The target is a bacterial UBP-type domain-containing protein.

Target sequence: MSQSLCEHLLDVDNVVTSKTHVCEECVKTNGEWVHLRVCQTCGATLCCDDSPSQHMTKHFHATGHPVIASAEPGERWLWCNKDEIMAQY

Starting binder sequence: QNLPRMARFNIPPDVSEAEIQRMAAELRRQGFSERAVRMFMDHVREMRGYRMTVQVVENPDGSVLIIVKAGEAGLRYMRRKLQ

The two are predicted to dock like this:
Amino acid sequence: MSQSLCEHLLDVDNVVTSKTHVCEECVKTNGEWVHLRVCQTCGATLCCDDSPSQHMTKHFHATGHPVIASAEPGERWLWCNKDEIMAQY
Amino acid sequence: QNLPRMARFNIPPDVSEAEIQRMAAELRRQGFSERAVRMFMDHVREMRGYRMTVQVVENPDGSVLIIVKAGEAGLRYMRRKLQ
């Protein structure tokens, strides 16, 4: 247990999927996004860093929530913003 | 008490299929499921050419994580496929 490459990734019990299928902040301003991510701490669906507003990165800076998952079809990966490491599942 | 199974491998960029099969056999010997073994083998085959440290984690409920530490080139490769 103590030899993990990333403890934050290990804390993800069941990967949370998007409930909304939109960037929940972009829609408030009719903004656009490229790809969606889901915060594994609170379940927010927010846009990726290739998107104009980069809402998921803003969310990380605001909350400290470390792990996101892709919300894109067919993608099964996690990213830890604190440790800068990924996992496939 | 059931604890996660964890195994860690240092993967050279020139990993051979024989080396992959030996690592798969080691995972089986440690009690990892065939799903975990297949996920590991598929990942390593996809990432040939990149030096990595790969950790396989299998939880008691059967869920599997393949945690990957790689250099900048490997991370860029994975990001292009994931972005």

All structures and effects on binding described here come from computational prediction, not from laboratory measurement.

## Leu65Asp

What does Leu65Asp, on the binder's third strand, do?

Predicted affinity falls sharply, so the starting sequence remains the working design. Leu65 rests against target Leu10, whereas the mutant cannot be placed reliably on the target. A charge is probably costly on this nonpolar surface.

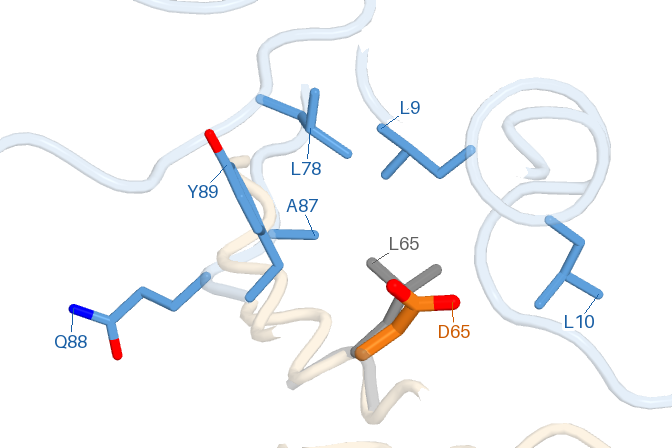
Leu65Asp, overlaid on the earlier pose, with the old side chain gray, the new one orange and target residues, including Leu9, Leu10 and Tyr89, blue. Throughout, dashed lines are the polar contacts of just the one model drawn; the text goes by what most predictions agree on, which may be fewer bonds.

## Asn59Arg

How does Asn59Arg, on the second strand, fare?

It is predicted to be helpful and joins the working design. Asparagine makes no consistent target contact, while arginine hydrogen-bonds to the backbone of target Leu10 and Val12, probably thanks to its longer reach.

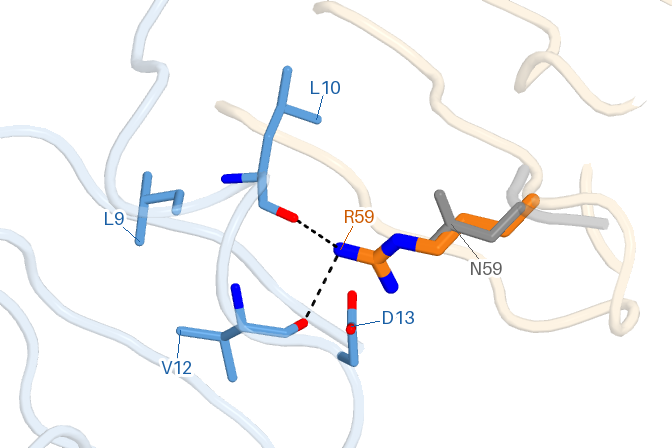
Asn59Arg beside target Leu10, Val12 and Asp13.

## Arg79Met

What follows from Arg79Met, in the third helix?

Predicted affinity holds steady, and Arg79 stays. Arginine has no lasting partner here, and methionine only grazes target Trp79.

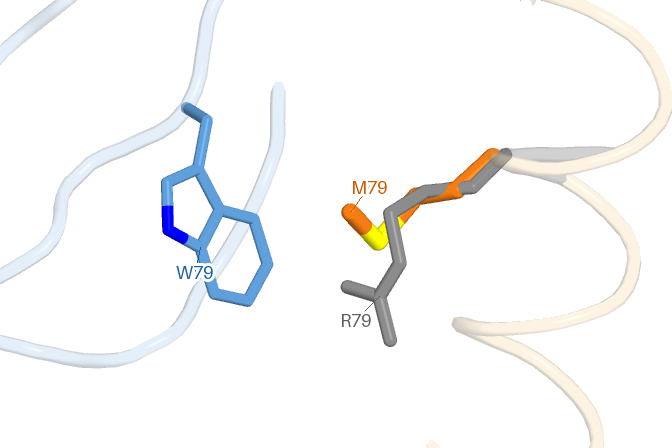
Arg79Met with target Trp79.

## Leu3Val

Does Leu3Val, in the binder's N-terminal loop, matter?

It is predicted to be harmless but is not adopted. Neither side chain keeps contact with the target.

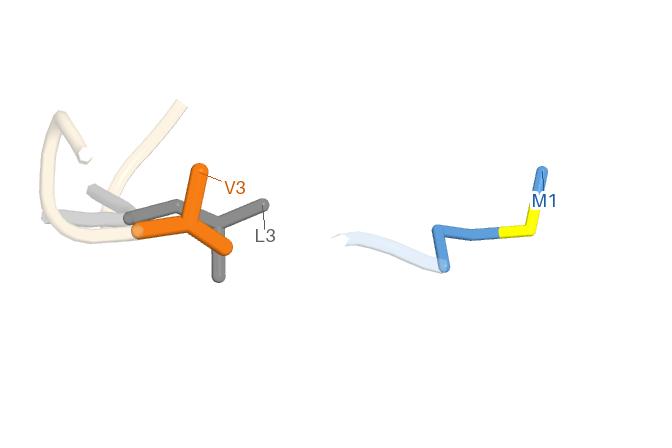
Leu3Val with target Met1.

## Arg59Thr

What happens with Arg59Thr, on the second strand?

Predicted affinity falls, so Arg59 stays. Threonine loses the hydrogen bonds to target Leu10 and Val12, and binder Leu65 shifts from target Leu10 to Tyr89. Like asparagine, threonine seems too short to reach that backbone.

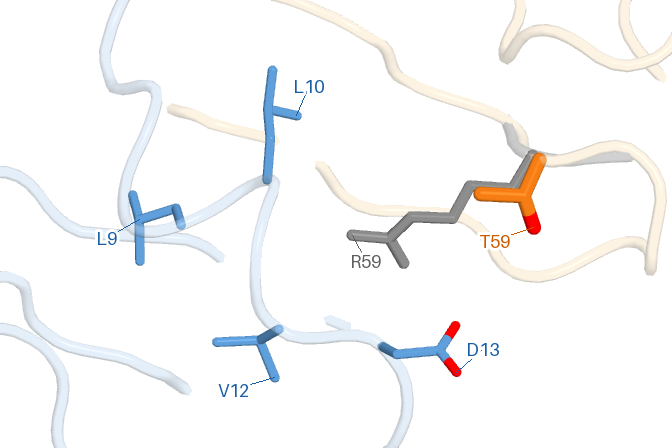
Arg59Thr beside target Leu10, Val12 and Asp13.

## Gln55Glu

How does Gln55Glu, on the same strand, affect binding?

Predicted affinity is about the same, and Gln55 is retained. Glutamine hydrogen-bonds to the backbone of target Gln3 and Leu5. Glutamate keeps the Leu5 bond and trades the other for one to target Ser4. Both lie against Ser4 and Leu5, so their shared shape may matter more than charge.

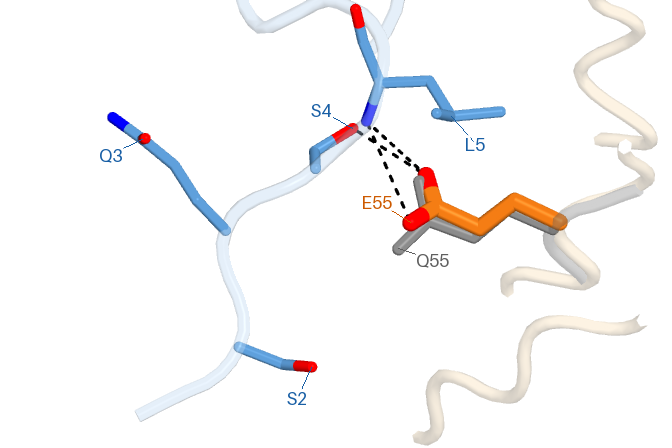
Gln55Glu with target Gln3, Ser4 and Leu5.

## Leu3Ile

What does Leu3Ile do in the N-terminal loop?

The prediction hardly moves, and Leu3 stays. Isoleucine, like leucine, finds no regular partner on the target.

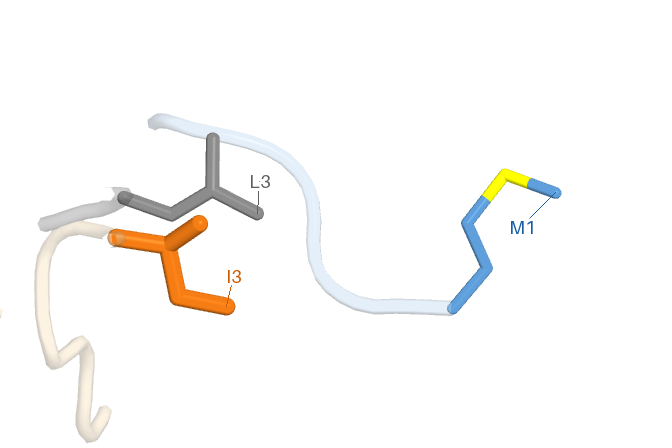
Leu3Ile with target Met1.

## Gln55Tyr

How does the second strand respond to Gln55Tyr?

The change is predicted to be very harmful and is discarded. Tyrosine still touches target Leu5, but a bond to the backbone of target Ser4 replaces those to Gln3 and Leu5. Binder Arg8 and Thr53 lose their hold on this segment, although binder Met6 gains contact. The bulky ring probably disturbs the local fit.

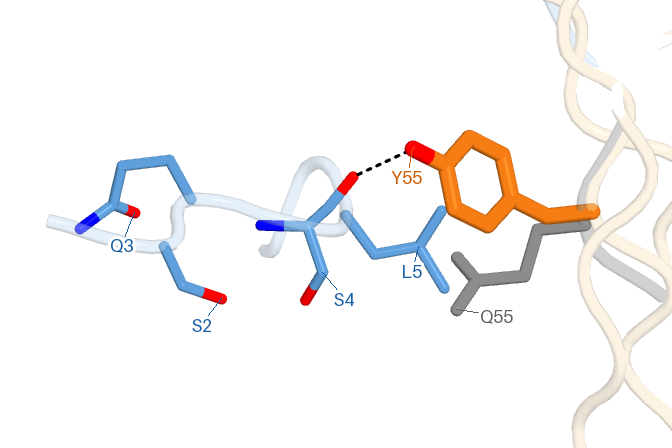
Gln55Tyr with target Gln3, Ser4 and Leu5.

## Ile66Phe

What is the effect of Ile66Phe, on the third strand?

It is predicted to be harmless, and Ile66 remains. Both residues pair with target Gln88 through a main-chain hydrogen bond, and the ring also leans on Gln88. Losses elsewhere, including binder Met39's contact with target Tyr89, may offset that gain.

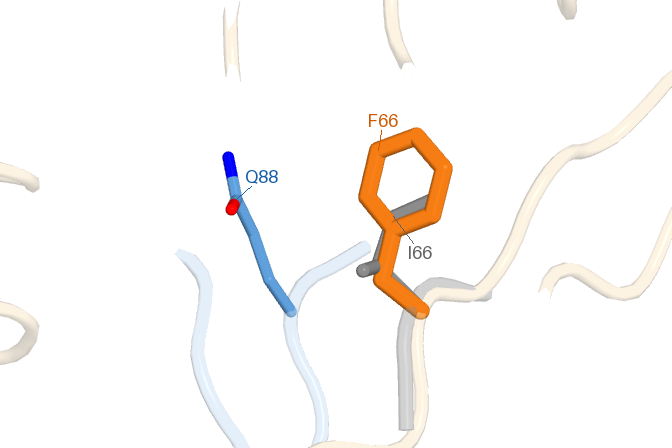
Ile66Phe beside target Gln88.

## Arg79Trp

How does Arg79Trp, in the third helix, compare?

Predicted affinity stays level, so Arg79 is kept. Unlike arginine, tryptophan settles against target Trp77 and Trp79. The contacts do not explain why this aromatic packing brings no benefit.

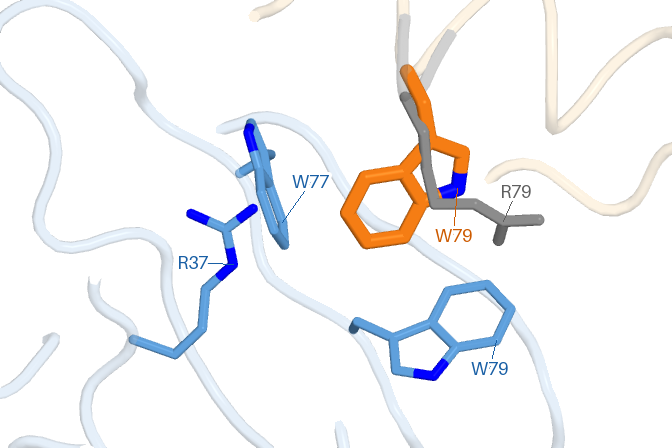
Arg79Trp with target Arg37, Trp77 and Trp79.

## Val68Leu

What comes of Val68Leu, on the third strand?

Predicted affinity rises, and this mutant becomes the working design. Leucine keeps valine's main-chain hydrogen bond with target Met86 and adds packing against it, plausibly because it extends farther. Among other shifts, binder Arg79 forms a salt bridge with target Glu84, while binder His43 loses its hydrogen bond to target Gln88.

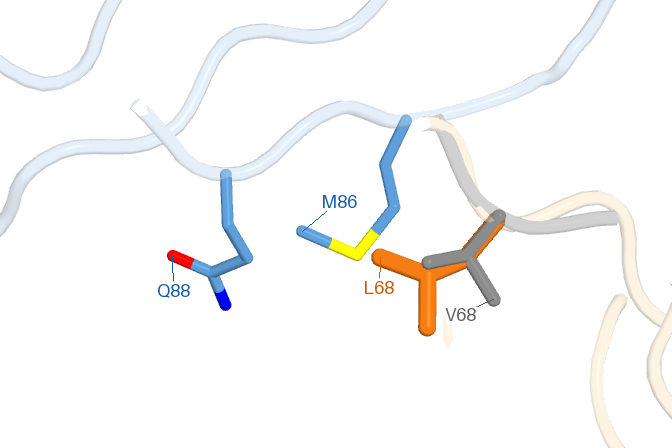
Val68Leu beside target Met86 and Gln88.

## Ile66Lys

What does Ile66Lys do on the same strand?

Predicted affinity falls steeply, and Ile66 stays. Lysine preserves the backbone pairing with target Gln88 and even adds a hydrogen bond to it, though binder Arg59 loses a salt bridge with target Asp13. These contacts hardly explain so large a drop. Since isoleucine and phenylalanine are both tolerated, the position may need a hydrophobic side chain.

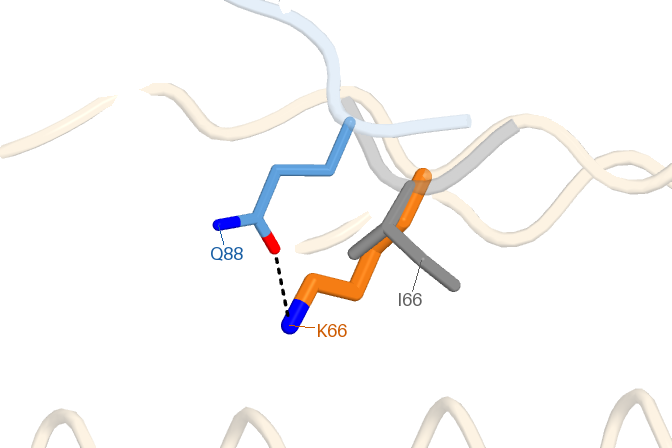
Ile66Lys beside target Gln88.

## Gln55Tyr with Leu68

How does Gln55Tyr fare now that the binder carries Leu68?

It is again predicted to be very harmful and is dropped. Tyrosine touches target Leu5 but loses both of glutamine's hydrogen bonds to the target backbone, and binder Arg8 again lets go of target Gln3 and Leu5. The repeat suggests that the ring fits poorly in either background.

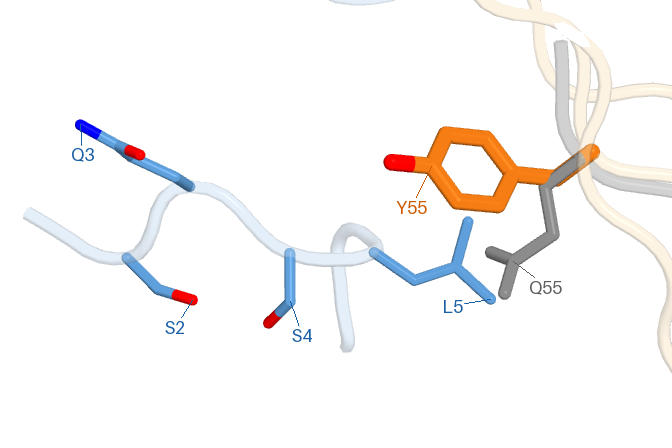
Gln55Tyr with target Ser2, Gln3, Ser4 and Leu5.

## Leu82Phe

What happens with Leu82Phe, in the third helix?

The change is predicted to be helpful and enters the working design. Both residues sit against target Trp77, Trp79 and Met86, and both hydrogen-bond through their backbone to target Arg37. With the partners unchanged, the likely advantage is that a broad ring covers this aromatic patch more fully.

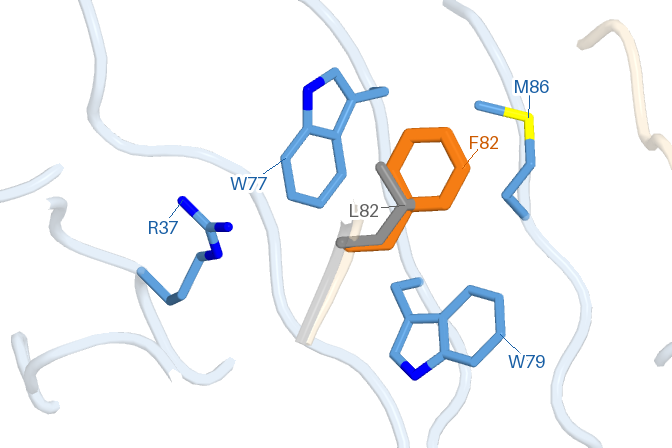
Leu82Phe with target Arg37, Trp77, Trp79 and Met86.

## Leu68Ile

Does Leu68Ile, on the third strand, make a difference?

It is predicted to be harmless, and Leu68 is retained. Both isomers pair with the backbone of target Met86 and make the packing contact that valine lacks, so size seems to count more than branching.

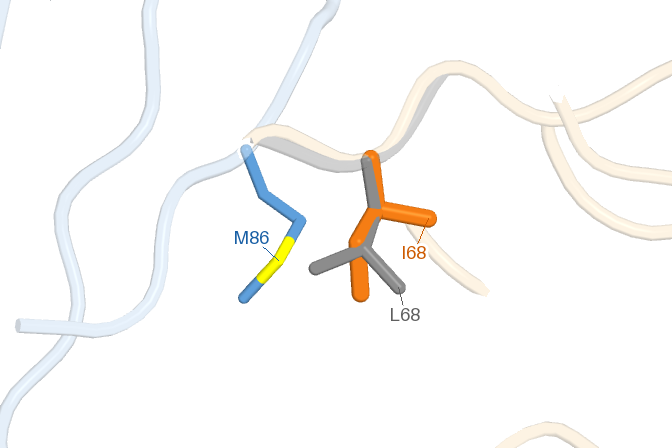
Leu68Ile beside target Met86.

## Arg35Ile

What is the effect of Arg35Ile, in the second helix?

Predicted affinity is essentially unchanged, and Arg35 stays. Arginine lies near the like charge of target Arg76, whereas isoleucine has no persistent target contact. Any repulsion relieved is apparently weak.

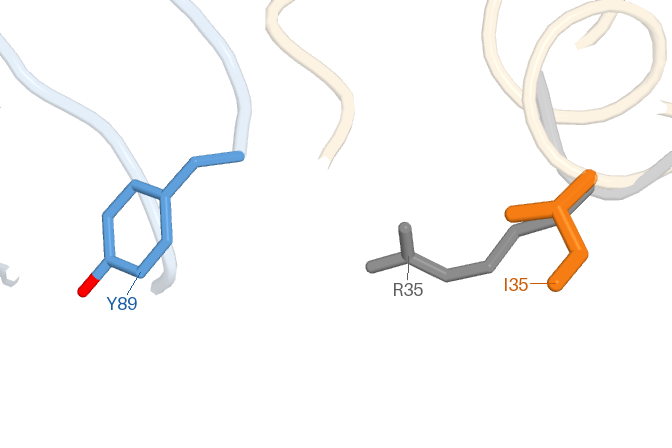
Arg35Ile with target Tyr89.

## The resulting design

The best design carries Asn59Arg, Val68Leu and Leu82Phe, and is predicted to bind far better than the start, with a confidently modelled interface.

Final binder sequence: QNLPRMARFNIPPDVSEAEIQRMAAELRRQGFSERAVRMFMDHVREMRGYRMTVQVVERPDGSVLIILKAGEAGLRYMRRKFQ

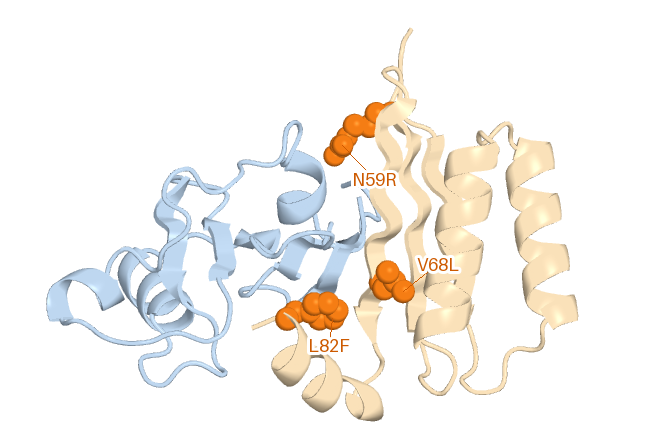
The whole final complex, with the target pale blue, the binder pale orange and the side chains that differ from the start as orange spheres.

## What this target wants

The predictions favor a binder strand that pairs with the backbone of target Met86 and Gln88. Along it, they favor leucine at 65 against target Leu10, a hydrophobic residue at 66, and leucine or isoleucine at 68. Elsewhere on the binder, they prefer glutamine or glutamate at 55 beside target Leu5, arginine at 59 to reach the backbone of target Leu10 and Val12, and phenylalanine at 82 against target Trp77 and Trp79.

Binder positions 3, 35 and 79 are indifferent to the changes tried, though 79 is varied only before its salt bridge appears. The predictions argue against aspartate at 65, lysine at 66, tyrosine at 55 and short polar side chains at 59.